The target is a DUF551 domain-containing protein from Bacteroidales, and the sequence here may be just one domain of it. Its binding site spans strand, loop and helix, mixing exposed aromatic and methionine side chains with an aspartate and two arginines.

Target sequence: MKKNIREAIKEHLYANAFATDPNNPGFVDRFFEHTKAAEWGADWRINSVWHDVKELPENNTWFLAQIGNDCFDTFTMRVESDRWKQWCKGMNIIRWSYIKDLLPNMED

The binder is a nanobody (VHH), which starts as: EVQLVESGGGLVQPGRSLTLSCAASGFSVSYGNAGWYRQAPGKQRELVAAIAQRHTGYADSVKGRFTISRDNAKNSIYLQMNSLRPEDTALYYCAADDPDRGADYWGQGTQVTVSS

In silico complex, binder last:
């Protein structure tokens, strides 16, 4: 099981940032600022993948929809504005995310 | 060849029940979304019932009266319509998504008329 995101950031920064510039007079302040930037980036990534129902998904792309508070389902559909509105109302979709944006990093 | 064929429509008295069937050929209904839509004369087509992978949803006007279901073995979608009202009179369409082709398909429609 992975550590929480804050601990993982600290371990990464200790392994990389401190080893490269021990004589920097702002060393402690820079470590703190790097930690804050990393935490901001992690929060941004988690929060940015979810879309309000006012946004239309791309046609024929798989997305995960939240149905009410604790239910989820997967969808792929041809999306037109009126069809999307009716589906969100009928299914009680409150927000959605592309499944591709929920996957682990795909680059190498 | 891809085809959706609706059946089960007809003329019924208020308060009665009907079951609409939608048989698919040329693609599987098991993994995509499907729904029943209706269009009354002079009105826009509206979603009546929807089925996704695990969940169903309904228009407010039919909640508690209509039930959508899917039979994967028969490659078919159904709409059980109970306690029918004159305002349910419409041409009913089945629609289903084919994720493998990125397409959606529509049937020709089956007429439901609810009248005394």
């Amino acid at each position: 099981m992975k550590k929480n995101i804050r601990e993982a950031i600290k371990e990464h920064l200790y392994a990389n940032a401190f080893a490269t510039d021990p004589n920097n007079p702002g060393f402690v302040d820079r470590f703190f600022e790097h930690t804050k930037a990393a935490e901001w980036g992690a929060d941004w990534r988690i929060n940015s993948v979810w879309h309000d129902v006012k946004e239309l998904p791309e046609n024929n792309t798989w997305f995960l929809a939240q149905i009410g508070n604790d239910c989820f389902d997967t969808f792929t559909m041809r999306v037109e504005s009126d069809r999307w509105k009716q589906w969100c109302k009928g299914m009680n979709i409150i927000r959605w995310s592309y499944i591709k944006d929920l996957l682990p990093n795909m680059e190498d | 060849e891809v085809q959706l064929v609706e059946s089960g429509g007809g003329l019924v008295q208020p308060g009665r029940s009907l079951t609409l069937s939608c048989a698919a050929s040329g693609f599987s209904v098991s993994y995509g979304n499907a729904g029943w839509y209706r269009q009354a004369p002079g009105k826009q087509r509206e979603l009546v019932a929807a089925i996704a992978q695990r969940h169903t949803g309904y228009a407010d006007s039919v909640k508690g009266r209509f039930t959508i279901s899917r039979d994967n073995a028969k490659n078919s979608i159904y709409l059980q319509m109970n306690s029918l009202r004159p305002e349910d009179t419409a041409l009913y369409y089945c629609a289903a998504d084919d994720p493998d082709r990125g397409a959606d398909y529509w049937g020709q429609g089956t007429q439901v008329t609810v009248s005394s």

Numbering is sequential along each chain and follows no antibody scheme. All structures and binding outcomes here are computed, not measured.

In the starting model, the binder's CDR2 lies against the target strand around Asp73, its CDR1 and framework meet the helix bearing target Trp87, and its CDR3 reaches target Trp62, Arg78 and Arg83. Each variant is made from the best design so far, and its edits are kept only if it improves on that design.

We begin with N33L in CDR1. The binder's Asn33 hydrogen-bonds to the backbone of target Thr76 and rests against Trp87. With this edit, the binder is predicted to bind less strongly. No reliable pose emerges, but leucine cannot make that hydrogen bond, and its bulkier side chain may fit poorly beside the tryptophan.

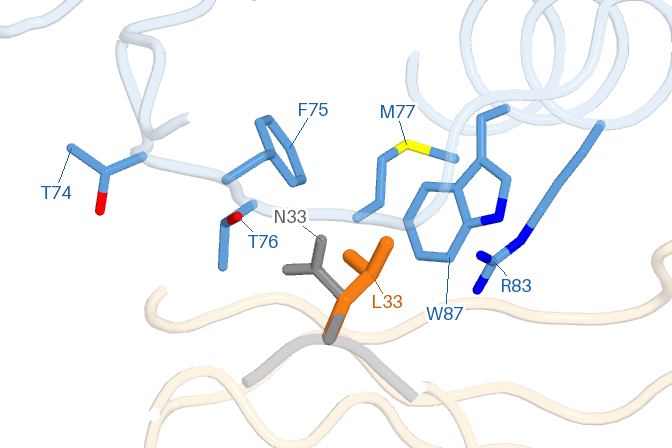
N33L, with the old side chain gray, the new one orange and target residues, including Phe75, Thr76 and Trp87, blue. Throughout, dashed lines are the polar contacts of just the one model drawn; some don't hold up in repeat predictions, and the text doesn't count them.

Next come Q53H and D104Q. The backbone of binder Gln53 hydrogen-bonds to target Asp73, while binder Asp104 forms salt bridges with target Arg78 and Arg83. In the model, this variant underperforms the starting design. His53 keeps the backbone bond, and Gln104 lies against Arg78 and hydrogen-bonds to Arg83. Losing the salt bridges with little in return may be the cost, though the histidine could also be responsible.

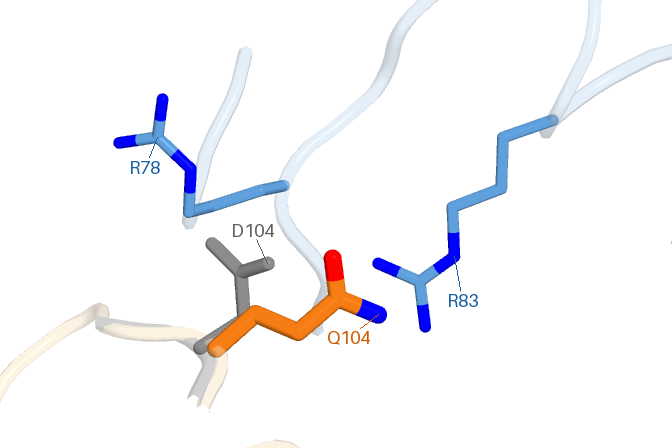
D104Q beside target Arg78 and Arg83.

R54Y and G57A both fall in CDR2. Binder Arg54 leans on target Asp73 and bonds to it through its backbone, and Gly57 grazes target Gly90 and Met91. The prediction, in short: likely worse binding. The variant cannot be placed with confidence, so contacts do not tell us which edit matters.

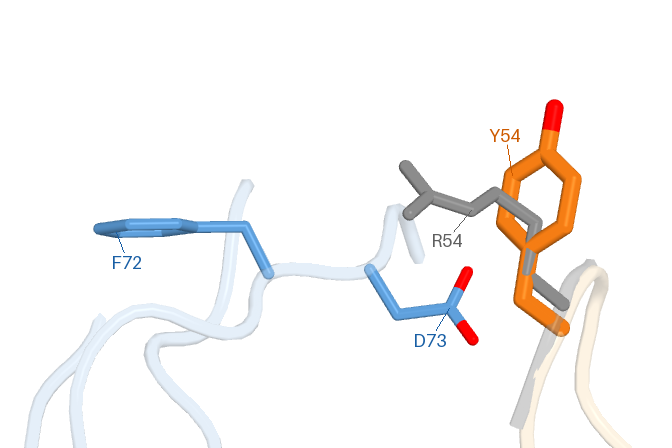
R54Y near target Phe72 and Asp73.

Now take I51N with G57Y. Binder Ile51 only brushes target Trp87, much as Gly57 brushes Gly90 and Met91. Edited this way, the binder is expected to bind far less strongly. Without a dependable pose, we can only infer why: asparagine may weaken the hydrophobic support beneath CDR2, and tyrosine may not fit where glycine does.

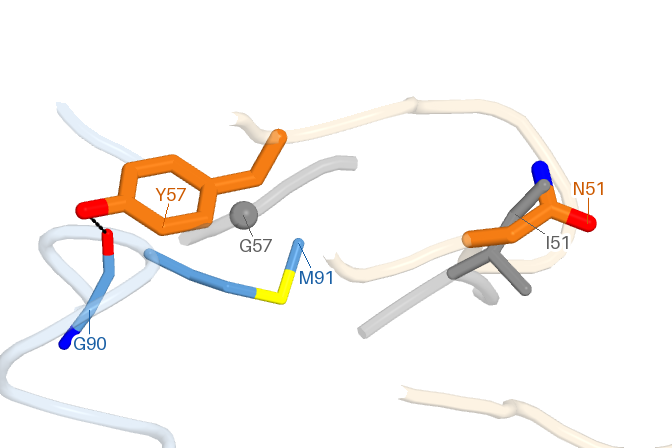
G57Y and I51N, with target Gly90 and Met91.

A103N changes a CDR3 alanine that has only marginal contact with target Asn60. This variant roughly matches the starting design in predicted binding. Asn103 makes no lasting contact with the target, which suggests that this side chain contributes little.

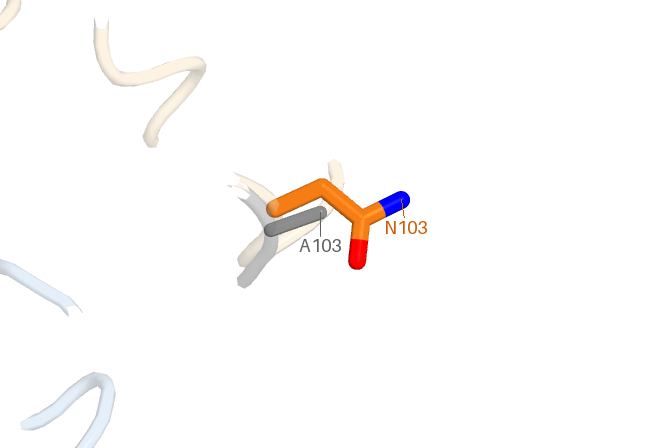
A103N, with no target residue close enough to be drawn.

Consider S30R with T56P. Binder Ser30 has no stable partner on the target, and Thr56 just reaches target Met91. The computed verdict: likely no change. Arg30 and Pro56 are as peripheral as the residues they replace, which probably explains the tolerance. Nearby packing shifts, with binder Asn33 meeting target Phe75 and binder Ala52 replacing His55 against target Asp73.

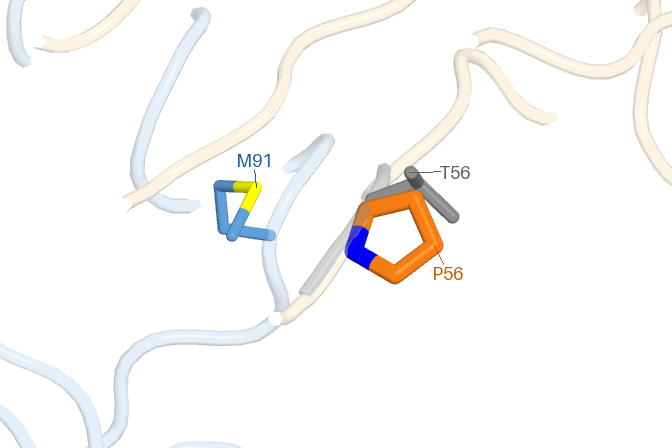
T56P beside target Met91.

Another variant pairs I51T with Q53H. Binder Ile51 sits at the fringe of target Trp87, and Gln53 offers its backbone to target Asp73. With these edits, the binder is predicted to hold the target less strongly, and its pose is uncertain. Q53H has now appeared in two weaker variants, but never alone, and threonine may also support CDR2 less well than isoleucine.

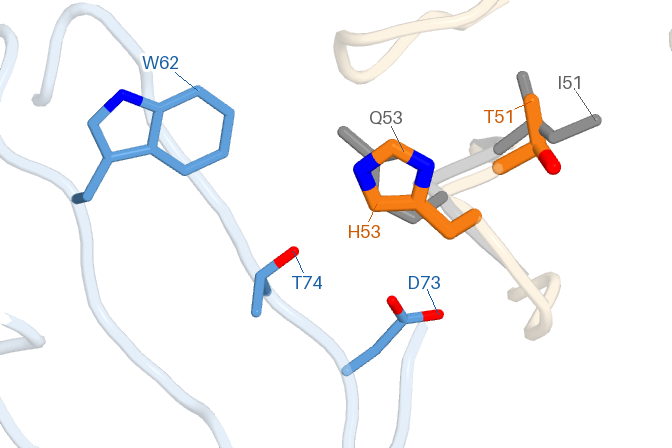
Q53H and I51T, with target Trp62, Asp73 and Thr74.

A52N and Y58A come together. Binder Ala52 sits against target Phe75, and Tyr58 shares a backbone-to-backbone hydrogen bond with target Gly90. The variant falls short of the starting design in modelled binding and yields no trustworthy pose. A larger, polar residue may suit the phenylalanine ring less than a methyl group does, although removing the tyrosine ring could matter too.

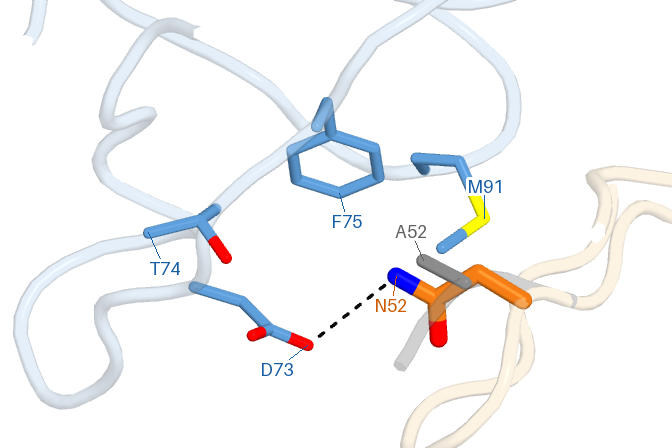
A52N among target Asp73, Thr74, Phe75 and Met91.

G57V and D104E alter the binder glycine that skims target Gly90 and Met91, and the aspartate paired with target Arg78 and Arg83. The prediction in brief: likely much worse binding. There is no secure pose to inspect. Glutamate keeps the charge but extends its reach, while branched valine may crowd or strain CDR2. Every variant replacing Gly57 has fared worse, though always with a second edit.

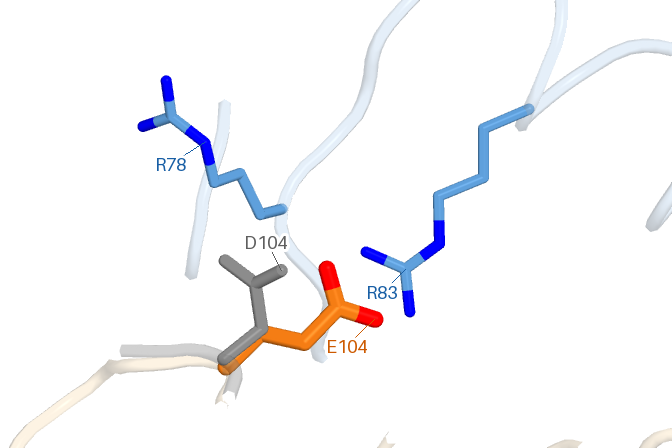
D104E near target Arg78 and Arg83, with the variant laid onto the earlier design's pose.

Q53K and G102T change two binder residues that hydrogen-bond through their backbones, Gln53 to target Asp73 and Gly102 to target Asn60. So edited, the binder is expected to bind less strongly. Yet both bonds survive, Thr102 adds packing against Asn60, and binder Asn33 gains contact with target Phe75. The contacts do not explain the result, and the starting design remains the best so far.

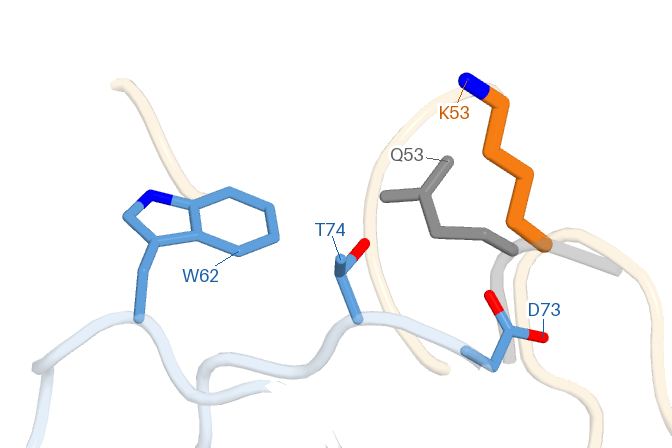
Q53K near target Trp62, Asp73 and Thr74.

Now consider N33A with R54I. Binder Asn33 bonds to the backbone of target Thr76 and touches Trp87, while Arg54 meets target Asp73 through packing and a backbone bond. This variant outperforms the starting design in predicted binding, so both edits are carried forward.

Ala33 gives up the hydrogen bond but stays against Trp87, and Ile54 keeps only the backbone bond. Elsewhere, binder Ala52 takes over from His55 in packing against Asp73, and binder Asp97 gains a hydrogen bond to the backbone of target Arg78. Given the leucine result, a small residue at position 33 may let the surfaces settle together, but its effect cannot be separated from that of R54I.

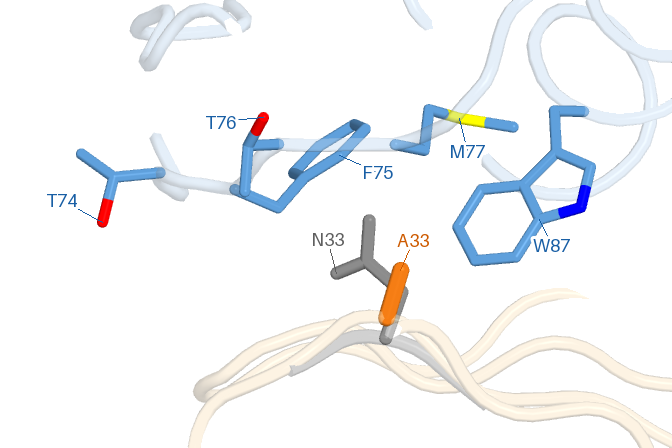
N33A beside target Phe75, Thr76 and Trp87.

On this new background come A33L and A52F. Binder Ala33 touches target Trp87, and Ala52 touches target Asp73 and Phe75. The short prediction: likely far worse binding. The model finds no convincing pose. Both alanines lie directly against the target, so larger side chains plausibly push the surfaces apart.

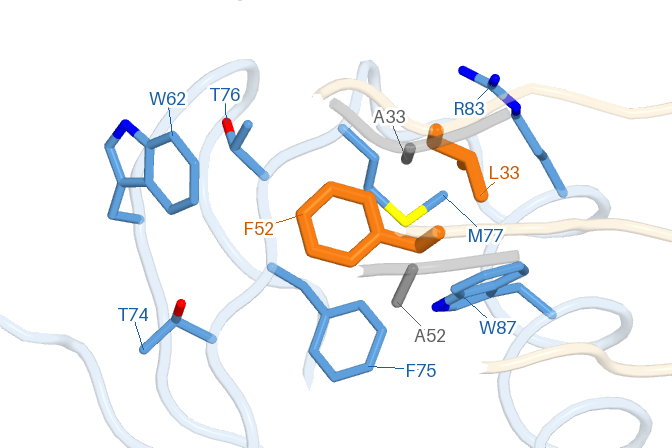
A52F and A33L, with target residues including Phe75 and Trp87.

I51F and A52I change neighbours in CDR2, where Ile51 hardly reaches target Trp87 and Ala52 rests on target Asp73 and Phe75. If the binder takes these edits, it is predicted to bind far less strongly. Its placement is unresolved. Crowding at position 52 would again fit, though phenylalanine at 51 could also disturb the nanobody's own packing.

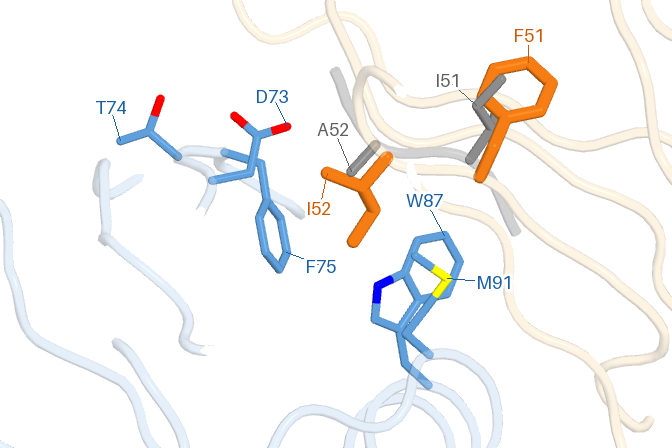
A52I and I51F, with target residues including Asp73, Phe75 and Trp87.

Next are T56M and D97V. Binder Thr56 grazes target Met91. Binder Asp97 lies against target Met77, bonds to the backbone of Arg78 and forms a salt bridge with Arg83. In computed binding, this variant underperforms the best design so far. Met56 stays peripheral, while Val97 touches target Thr76 and Met77 but makes neither polar interaction. Binder Asp104 also loses its salt bridge to Arg78. These losses point to D97V as the likelier cause.

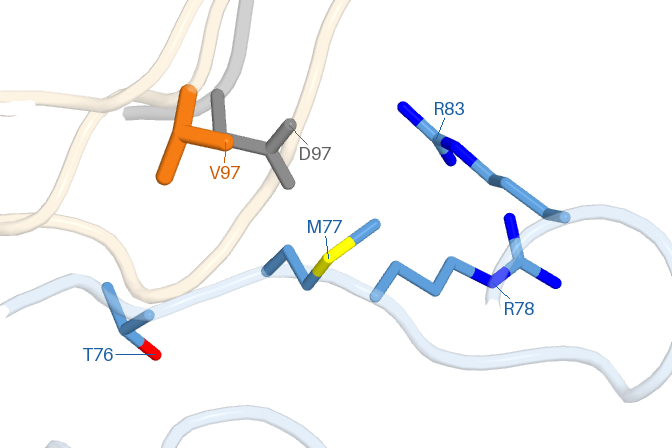
D97V among target Thr76, Met77, Arg78 and Arg83.

H55R and D104L act on separate parts of the site. Binder His55 touches target Ile67 and Cys71 and hydrogen-bonds to Asp73 through both backbone and side chain. Binder Asp104 pairs with target Arg78 and Arg83. The model's verdict: likely better binding, and both edits are kept.

Arg55 loses the side-chain hydrogen bond but retains the backbone one, and lies along Ile67, Cys71 and Asp73, where its positive charge may suit the aspartate. Leu104 rests against both target arginines. Arginine has a hydrocarbon stem as well as a charged tip, so nonpolar packing may make up for the salt bridges in a way that glutamine does not. Neither edit can be credited alone.

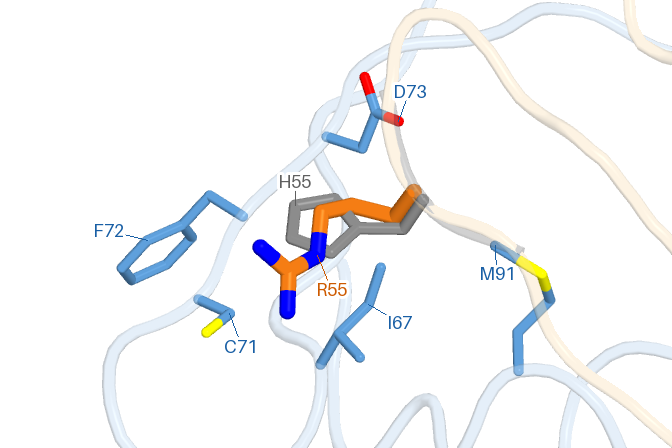
H55R with target residues including Ile67, Cys71 and Asp73.

G32A adds a methyl group to a CDR1 glycine that has no persistent target contact. With this edit, the binder is predicted to bind more strongly, and it becomes the best design so far. Ala32 makes no steady contact either. However, binder Gln53 gains hydrogen bonds to the backbone and side chain of target Thr74, while binder Pro99 loses contact with target Thr76. The benefit seems indirect: alanine restricts the backbone more than glycine and may help position the neighbouring loops.

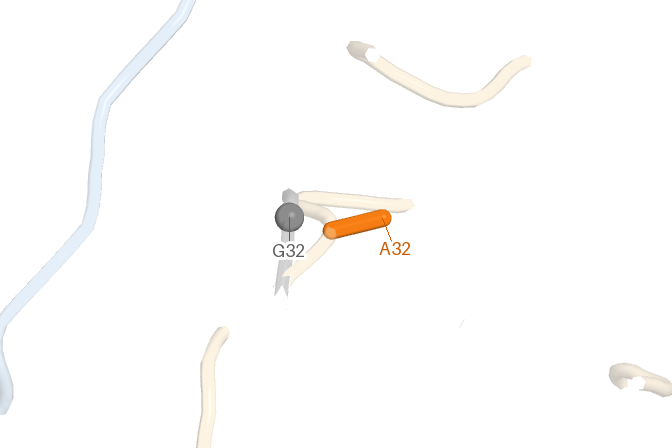
G32A, with no target residue near enough to be drawn.

D97W and P99A both lie in CDR3. Binder Asp97 engages target Met77, Arg78 and Arg83, and Pro99 sits against target Trp62. This variant falls far below the best design so far in predicted binding, with no well-defined pose. Tryptophan probably crowds the site while removing a useful charge, and alanine may loosen a loop that proline stiffens.

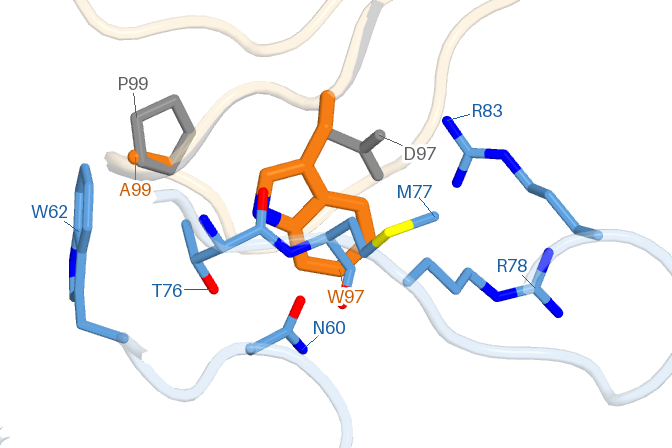
D97W and P99A laid onto the earlier design's pose, with target residues including Trp62, Met77, Arg78 and Arg83.

T56S removes a methyl group from binder Thr56, which lightly touches target Met91. The prediction, in short: likely no change, so the edit is not kept. Ser56 makes the same glancing contact, consistent with a position that asks little of its side chain.

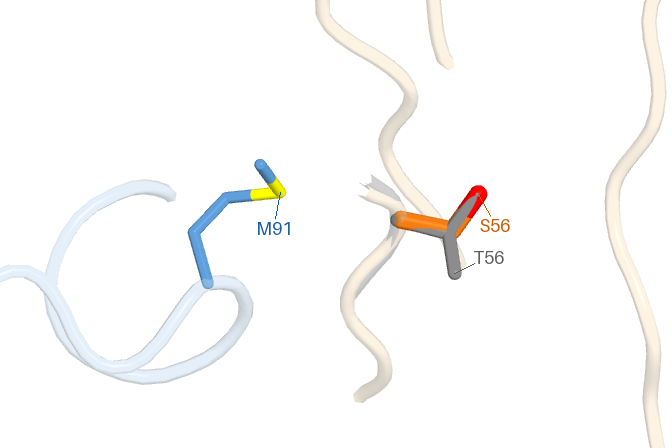
T56S beside target Met91.

The best design overall carries G32A, N33A, R54I, H55R and D104L. It is predicted to bind far better than the starting design, with moderate confidence in the modelled interface.

Final sequence: EVQLVESGGGLVQPGRSLTLSCAASGFSVSYAAAGWYRQAPGKQRELVAAIAQIRTGYADSVKGRFTISRDNAKNSIYLQMNSLRPEDTALYYCAADDPDRGALYWGQGTQVTVSS

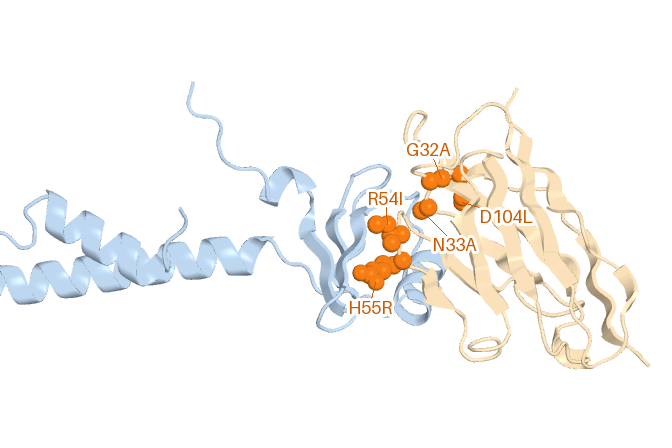
The whole final complex, with the target pale blue, the binder pale orange and the side chains that differ from the start as orange spheres.

What does this target want from a binder? The predictions favor a CDR2 whose backbone at positions 53 to 55 hydrogen-bonds to target Asp73. The preferred combination has glutamine at 53 reaching target Thr74, isoleucine at 54, and a long arginine at 55 lying across target Ile67 and Cys71. Small side chains are favored at binder positions 33 and 52, against target Trp87 and Phe75, with alanine at 32 apparently helping indirectly. Binder Tyr37, Leu47, Ala50 and the backbone of Tyr58 hold the target helix, although the first three are never varied.

In CDR3, the predictions favor aspartate at 97 for target Arg83 and the Arg78 backbone, and proline at 99 against target Trp62. Binder Gly102 supplies a backbone bond to target Asn60, and position 104 need not be acidic, since leucine can lie against the target's arginines. Binder positions 30, 56 and 103 appear tolerant. The predictions disfavor added bulk at 33 or 52, loss of the acid at 97, and replacement of Ile51, Gln53 or Gly57, though most of these cautions rest on paired edits.